Q: The target is a response regulatory domain-containing protein from Pseudomonas: MKPRSLDIQRQILVLEDDPRQRELLTEILTEQGLNVVAVASSDDALAHMDTRGSDTKLVIADVNVPGMLDGLAFAQLAAASWPTVPFIIISGYIDQDLAILPRRAAFLPKPWGVDDLCQLVENLLPRR

The starting nanobody, numbered sequentially along its chain, is: QVQLQESGGGLVQPGGSLRLSCAASGDTSSVYFYGWYRQAPGHQRELVAVKAKGIPPEYTESVKGRFTISRDNARKMVYLQMNSLKPEDTAVYYCNARVRDYSGGRRRIPFYWGQGTQVTVSS

Predicted complex (target, then binder):
């Protein structure tokens, strides 16, 4: 069977520099039928949004990643250019100033569980 | 620790200009990110402009071509030049600095904020 148009159009950007966490996120999201693009730096995440932002339906970003920006700063810039894209912000050791999350964002503290992640994804991804 | 103090806000007519200043003090050598944020009543604080080491400045879409962030390292100042101001630019503007702190084997990014300066653009 050909993929359903929703599944093809449900691209998720994952920004996570830890290769084990990146692989785990990719596996969980792929099991939900999502098309995952995973990058390890904020520089690569910015490049992705510059070329594929219109295809991106959700961004999941760890705050503490290498590159010119942390993951929260990346998300804030991306949200300004792509205001309908929701974000999940993953953090373990940052001051929790939730007043600066993008408008369509949720915070996922480390350590996170699969059920919590999947519920945030369900809440933030619109049905077509 | 980093301390930030904003100044330069005020009342201006549409089409006018203002220059905001942010004086940084303390351990500023460890700062990798300076940003200007703004918050209008009833809205979340939003990123306006970014000055990070080694990259061109970045801006939120609504201010591109009108606002310019710059830094004077010798004076430990960060500026936001705001031209062609519009009523929707009315907000409290905040300076933000971020440090990567890996001391004690932990990966942390402390955020430092000023107290803000009011910009009002009235028709």
């Amino acid at each position: 069977m050909k993929p359903r148009s929703l599944d093809i159009q449900r691209q998720i950007l994952v920004l996570e520099d830890d290769p084990r966490q990146r692989e785990l996120l990719t596996e969980i999201l792929t099991e939900q039928g999502l098309n995952v693009v995973a990058v390890a730096s904020s520089d690569d995440a910015l490049a992705h949004m510059d070329t594929r932002g219109s295809d991106t339906k959700l961004v999941i970003a760890d705050v503490n990643v290498p590159g010119m920006l942390d993951g929260l700063a990346f998300a804030q810039l991306a949200a300004a250019s792509w205001p309908t894209v929701p974000f999940i912000i993953i953090s373990g050791y940052i001051d929790q100033d939730l007043a600066i999350l993008p408008r369509r964002a949720a915070f996922l503290p480390k350590p996170w569980g699969v059920d919590d992640l999947c519920q945030l994804v369900e809440n933030l991804l619109p049905r077509r | 620790q980093v301390q930030l103090q904003e100044s330069g806000g005020g009342l201006v007519q549409p089409g006018g200009s203002l220059r905001l200043s942010c004086a940084a003090s303390g351990d500023t050598s460890s700062v990798y990110f300076y940003g200007w944020y703004r918050q209008a009543p009833g809205h979340q604080r939003e990123l306006v402009a970014v000055k990070a080491k080694g990259i061109p400045p970045e801006y939120t879409e609504s201010v591109k071509g009108r606002f310019t962030i710059s830094r004077d390292n010798a004076r430990k100042m960060v500026y936001l030049q705001m031209n062609s101001l519009k009523p929707e630019d009315t907000a409290v503007y905040y300076c933000n600095a971020r440090v990567r702190d890996y001391s004690g084997g932990r990966r942390r990014i402390p955020f430092y904020w000023g107290q803000g300066t009011q910009v009002t653009v009235s028709s």

A: All the structures and binding outcomes discussed here are computed, not measured.

Q: Is the first trial, I55R with E58L, predicted to strengthen or weaken binding?

A: Predicted to strengthen it, so this becomes the baseline. Both changes sit in CDR2. R55 keeps isoleucine's contact with target M68 and adds a salt bridge to D43. E58 touches target L77, while L58 also reaches M68 and L69, a greasy patch that plausibly suits leucine better than a charge. Either change could carry the gain.

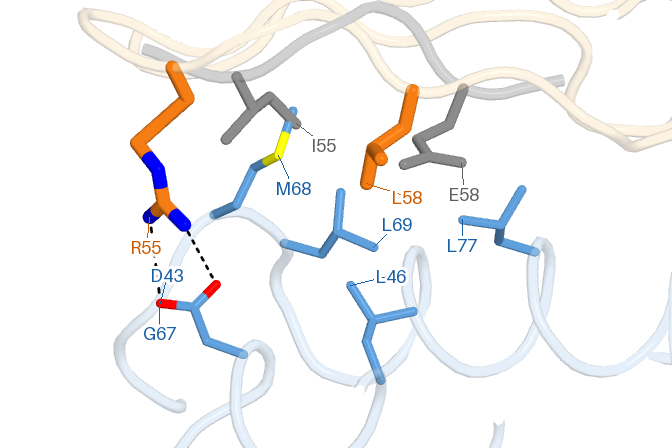
E58L and I55R beside target D43, M68, L69 and L77, with old side chains gray, new ones orange and target residues blue. Dashes in these pictures mark polar contacts in a single prediction; a bond that most other predictions lack is treated as absent in the text.

Q: After I109V and F111L in CDR3, does the binder attach better?

A: No, it is predicted to attach far less well. In the baseline, I109 rests against target V63, N64 and D70, and F111 against L72 and D97. Smaller side chains may underfill this surface, but the variant cannot be placed reliably, so that is a guess.

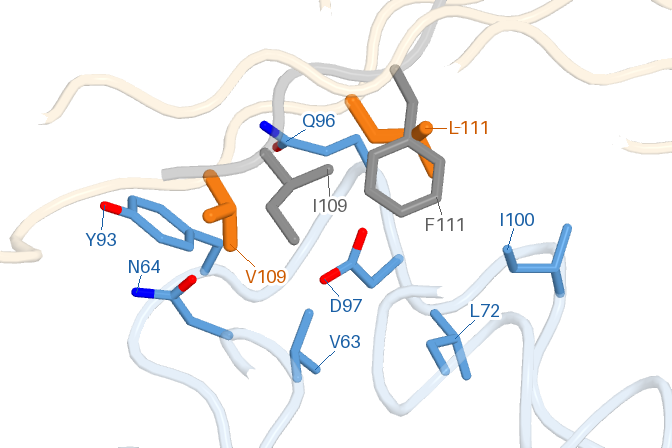
I109V and F111L near target V63, N64, L72 and D97.

Q: Would you expect F33T, A52G and R108S to destabilise the complex?

A: Yes, it is likely much destabilised. In CDR1, F33 covers target L69 and A73, whereas T33 moves to M68 and hydrogen-bonds to its backbone. G52 in CDR2 nearly loses M68, and S108 in CDR3 leaves target Y93. The pose shifts, breaking hydrogen bonds to target D70 and Q76. Lost nonpolar bulk is a plausible cause.

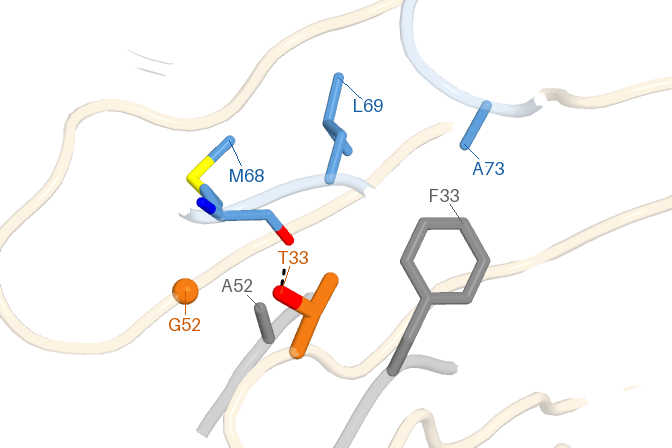
F33T and A52G beside target M68, L69 and A73.

Q: What's the verdict on R100T and R106N in CDR3?

A: Unfavorable: weaker predicted binding. R100 hydrogen-bonds to the backbone of target V65 and G67, and the short threonine makes no lasting contact. Position 106 has no stable contact either way, which makes R100T the likelier cause.

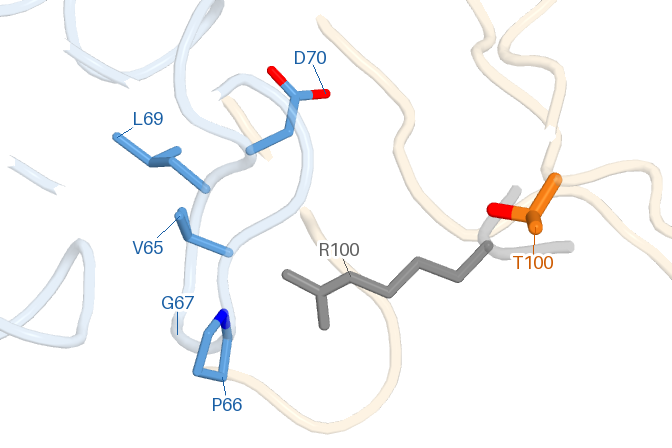
R100T beside target V65, P66 and G67.

Q: Do R98H, I109Y and F111Y, all in CDR3, sacrifice binding strength?

A: Yes, a great deal of predicted strength. Baseline R98 forms a salt bridge with target D70 and a hydrogen bond to Q76. Histidine is shorter and mostly neutral, and the tyrosines may crowd the surface around target V63 and L72. With no trustworthy pose, these remain possibilities.

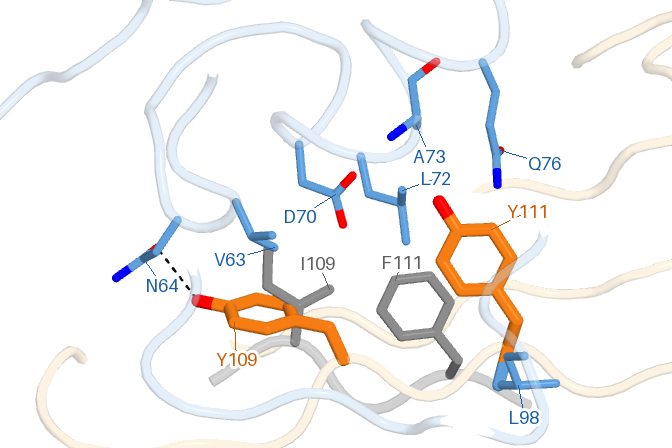
I109Y and F111Y near target V63, N64, D70 and L72.

Q: Is binding preserved, improved or reduced following S30N, F33L and I109L?

A: Improved in the prediction, and all three carry forward. In CDR1, position 30 stays out of steady contact, and L33 keeps target L69 but gives up A73. L109 trades target V63, N64 and D70 for Y93. Binder R107 loses its salt bridge to D17, while the framework gains contacts with target A99 and R103. The benefit may lie in this overall reseating.

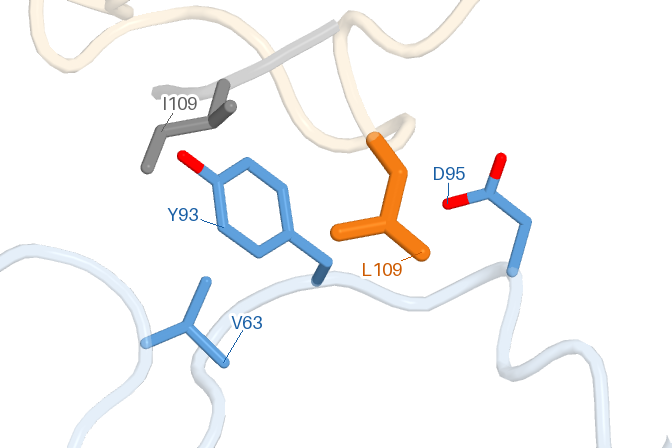
I109L near target V63, Y93 and D95, with the old binder laid onto the new pose.

Q: Are Y32L, R55K and R107K predicted to strengthen or weaken binding?

A: Predicted to weaken it greatly, with no dependable pose. In the baseline, Y32 of CDR1 hydrogen-bonds to target D70, R55 pairs with D43, and R107 of CDR3 bonds to the backbone of G92 and I94. Lysine keeps the charge but lacks arginine's reach and broad bonding group, which may matter here.

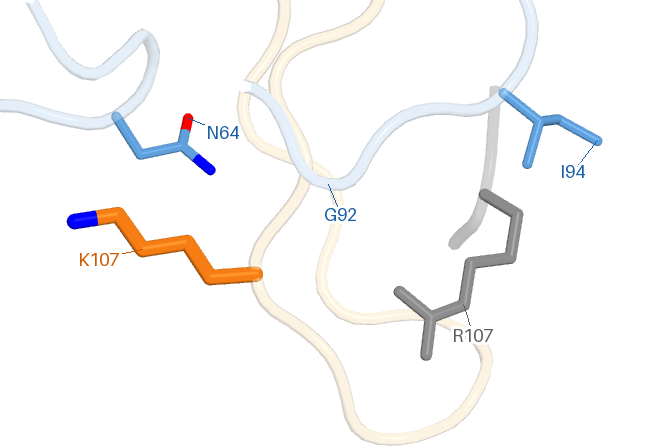
R107K near target N64, G92 and I94, with the variant laid onto the earlier design's pose.

Q: Does the binder attach better with R55Y, P56V and L109T?

A: No, its modelled attachment is far poorer. Y55 lies against target G67 and M68 but cannot supply the salt bridge to D43. Position 56 in CDR2 only grazes M68 either way. The smaller, polar T109 leaves target Y93, and binder R107 lets go of I94, so both loops appear to lose grip.

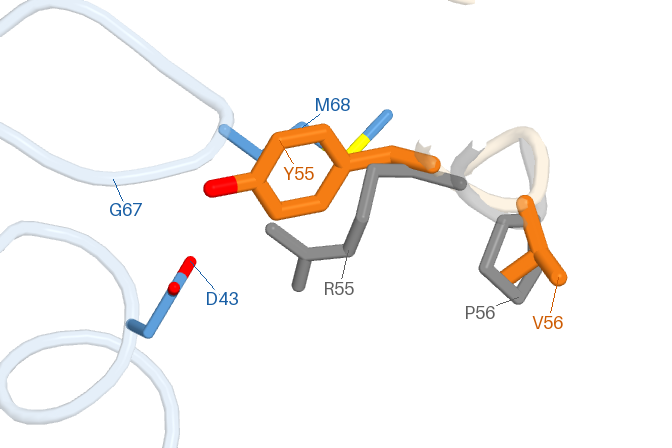
R55Y and P56V beside target D43, G67 and M68.

Q: Would you expect R55I and L109I to destabilise the complex?

A: Yes, probably severely. Both restore starting residues, replacing the arginine that pairs with target D43 and the leucine that meets Y93. The variant's placement is uncertain, but the result suggests that the other accumulated changes rely on at least one of these two.

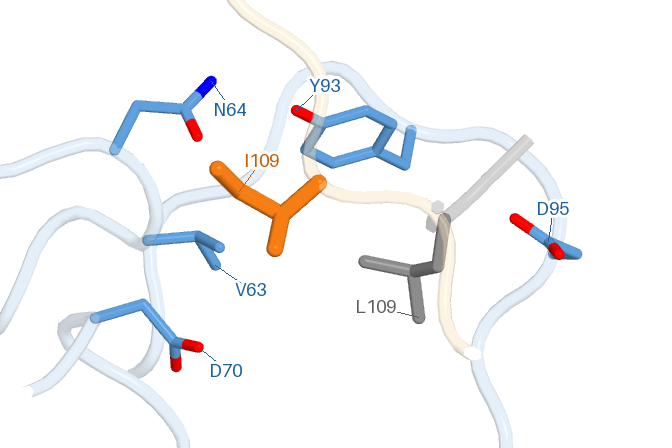
L109I near target V63, N64, D70 and Y93, with the variant laid onto the earlier design's pose.

Q: What's the verdict on P57T and R107H?

A: Unfavorable: much weaker predicted binding. Position 57 in CDR2 merely brushes target M68 before and after. H107 keeps none of arginine's contacts with target G92 and I94, making it the clearer suspect, although losing proline could also loosen CDR2.

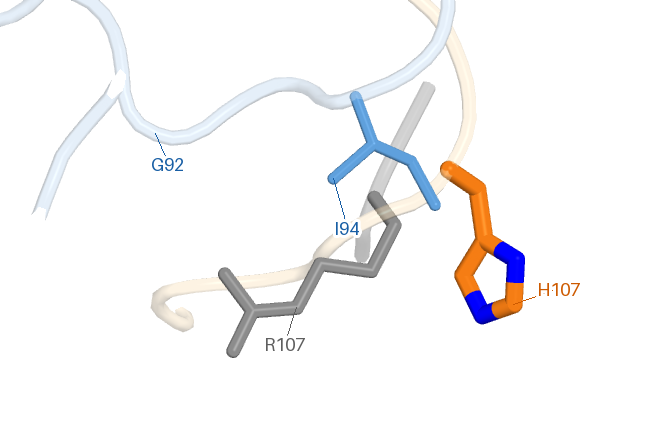
R107H beside target G92 and I94.

Q: Do Y32M and R55K sacrifice binding strength?

A: Yes, the computed loss is large. M32 gives up tyrosine's packing and hydrogen bond with target D70. K55 still touches M68 but forms no salt bridge to D43, so positive charge alone seems insufficient there. Framework contacts with target A99 and R103 also disappear.

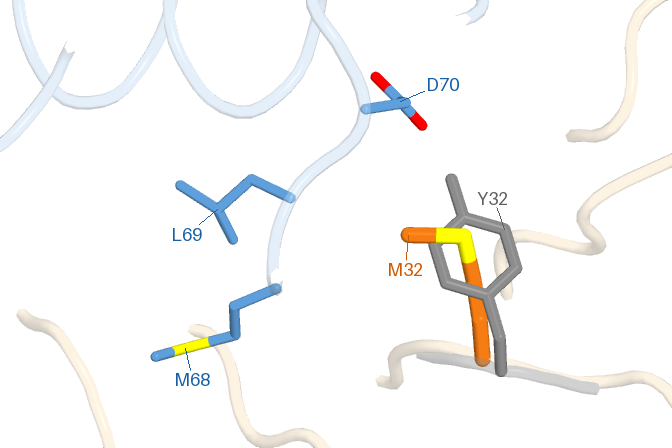
Y32M near target M68, L69 and D70.

Q: Is binding preserved, improved or reduced following L33T, Y59V and L109I?

A: Sharply reduced in the prediction. T33 loses target L69, and the neighboring binder Y32 loses D70. I109 moves from target Y93 to V63 and D70, while position 59 in CDR2 hardly reaches L77 either way. Both trials with T33 lose its L69 contact, hinting that this spot needs a larger nonpolar side chain.

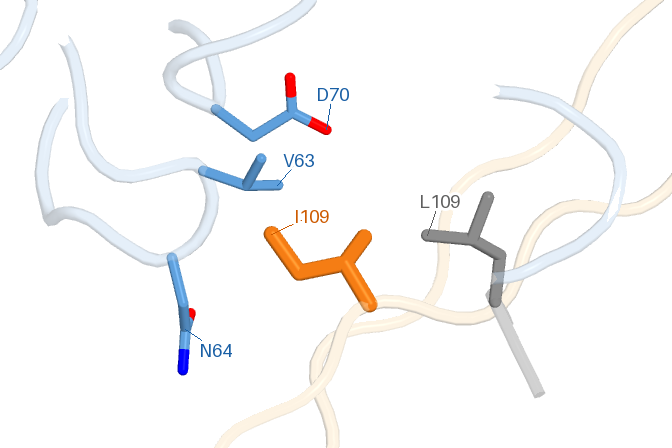
L109I near target V63, N64 and D70, with the old binder laid onto the new pose.

Q: Are Y32N and P56K predicted to strengthen or weaken binding?

A: Predicted to weaken it considerably. Asparagine can hydrogen-bond, yet N32 loses target D70, perhaps because it is too short. K56, like proline, only skims M68. Binder L47 gains contact with target L77, but the framework loses A99 and R103.

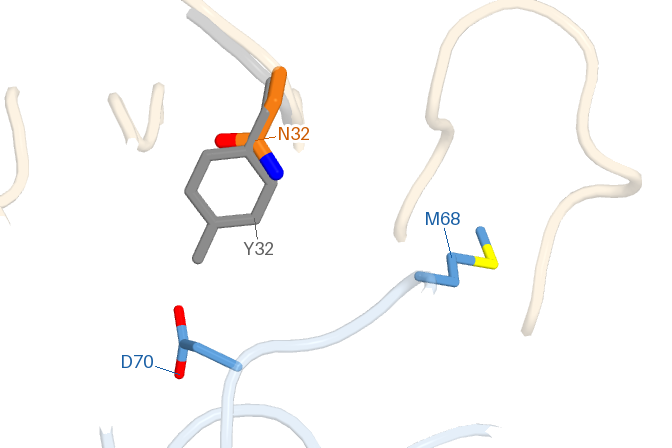
Y32N near target M68 and D70.

Q: After Y32F and P110S, does the binder attach better?

A: Yes, it is predicted to, and this becomes the baseline. F32 gives up the hydrogen bond to target D70 but lies against both D70 and L69. S110 in CDR3 drops proline's contact with target Y93. The framework loses some contacts, while binder R100 gains P66 and the L69 backbone, and R107 regains its salt bridge to D17. The ring at 32 may matter more than its hydroxyl, or removing proline may let CDR3 settle; the trial cannot separate these.

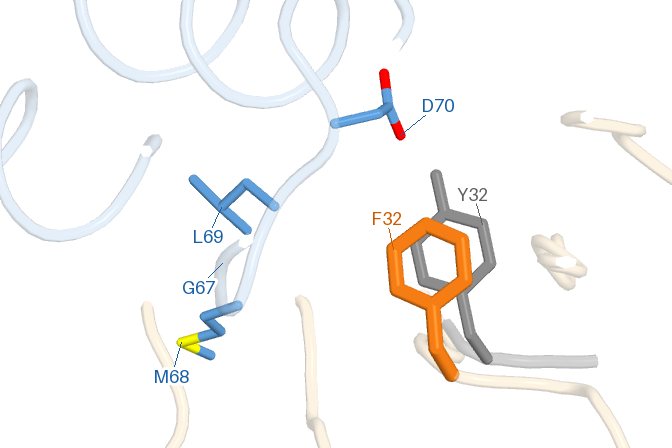
Y32F beside target G67, M68, L69 and D70.

Q: Would you expect F32Y and L58G to destabilise the complex?

A: Yes, it is likely far less stable. Y32 recovers the hydrogen bond to target D70 but loses L69. G58 abandons M68 and L69 and scarcely reaches L77. Since earlier baselines tolerate tyrosine, stripping away the leucine is the more probable cause.

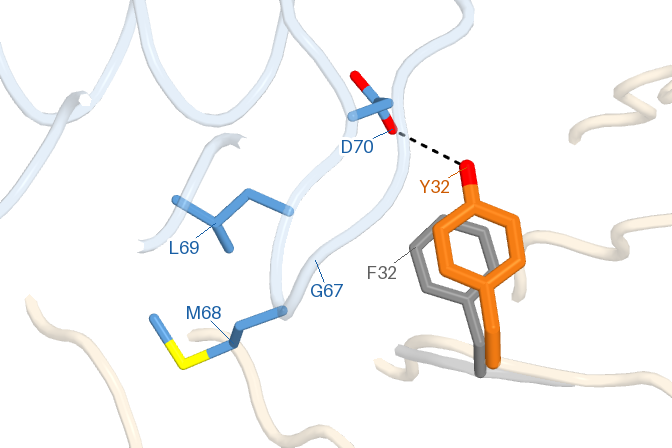
F32Y beside target G67, M68, L69 and D70.

Q: What's the verdict on R55K and R107W?

A: Unfavorable: far weaker predicted binding. K55 again misses target D43. Baseline R107 pairs with D17, hydrogen-bonds to N64 and touches V65, whereas the uncharged tryptophan only leans on N64. New contacts from binder R98 and R108 apparently do not make up for the lost salt bridges.

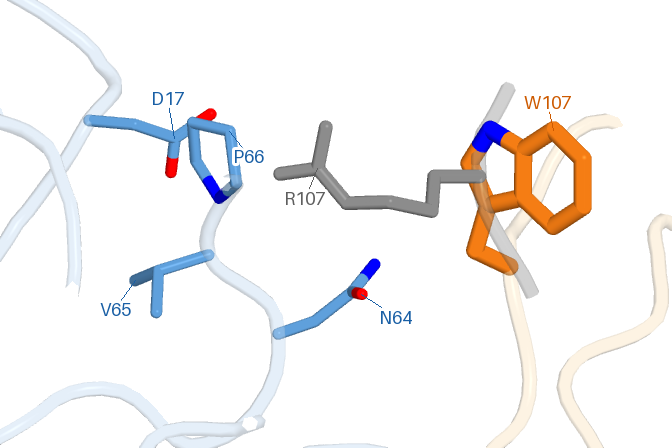
R107W beside target D17, N64, V65 and P66.

Q: Do L58I and F111Y sacrifice binding strength?

A: Yes, predicted strength falls. I58 keeps target M68 and L77 but misses L69, perhaps because it branches closer to the backbone. Y111 adds a hydrogen bond to target D70 but loses phenylalanine's contact with D97. The extra bond does not rescue the pair, and the baseline stands.

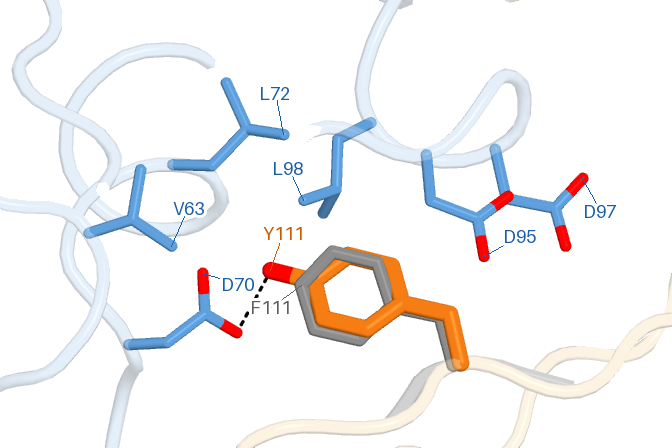
F111Y near target V63, D70, L72 and D97.

Q: Which design is best overall?

A: The one carrying S30N, Y32F, F33L, I55R, E58L, I109L and P110S. It is predicted to bind far better than the start, with a confidently modelled interface.

Its sequence is: QVQLQESGGGLVQPGGSLRLSCAASGDTSNVFLYGWYRQAPGHQRELVAVKAKGRPPLYTESVKGRFTISRDNARKMVYLQMNSLKPEDTAVYYCNARVRDYSGGRRRLSFYWGQGTQVTVSS

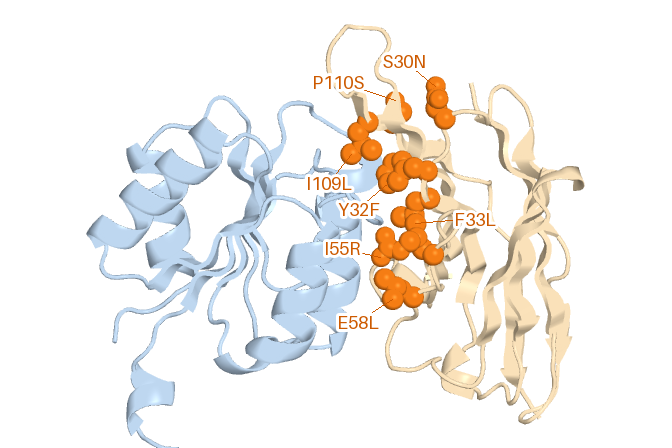
The whole final complex, with the target pale blue, the binder pale orange and side chains that differ from the start as orange spheres.

Q: What does this target want from a binder?

A: The predictions favor nonpolar cover for target M68, L69 and L77, supplied by binder F32, L33, A52 and L58. Around that patch they favor arginines: R55 for target D43, R98 for D70, R107 for D17 and N64, and R100 for the backbone from V65 to L69.

Binder L109 and F111 add hydrophobic bulk near target V63, D70 and D97. Framework residues Y37, Q44, R45, L47 and W113, never varied, extend the interface across target Q76 and the stretch from D97 to L101.

The predictions disfavor replacing those arginines, even with lysine at 55 or 107. They also disfavor losing the ring at 32, shrinking 33, 58 or 109, and trading packing for a hydroxyl's hydrogen bond. Every trial combines changes, so these preferences are inferred from patterns and no single change has an isolated effect.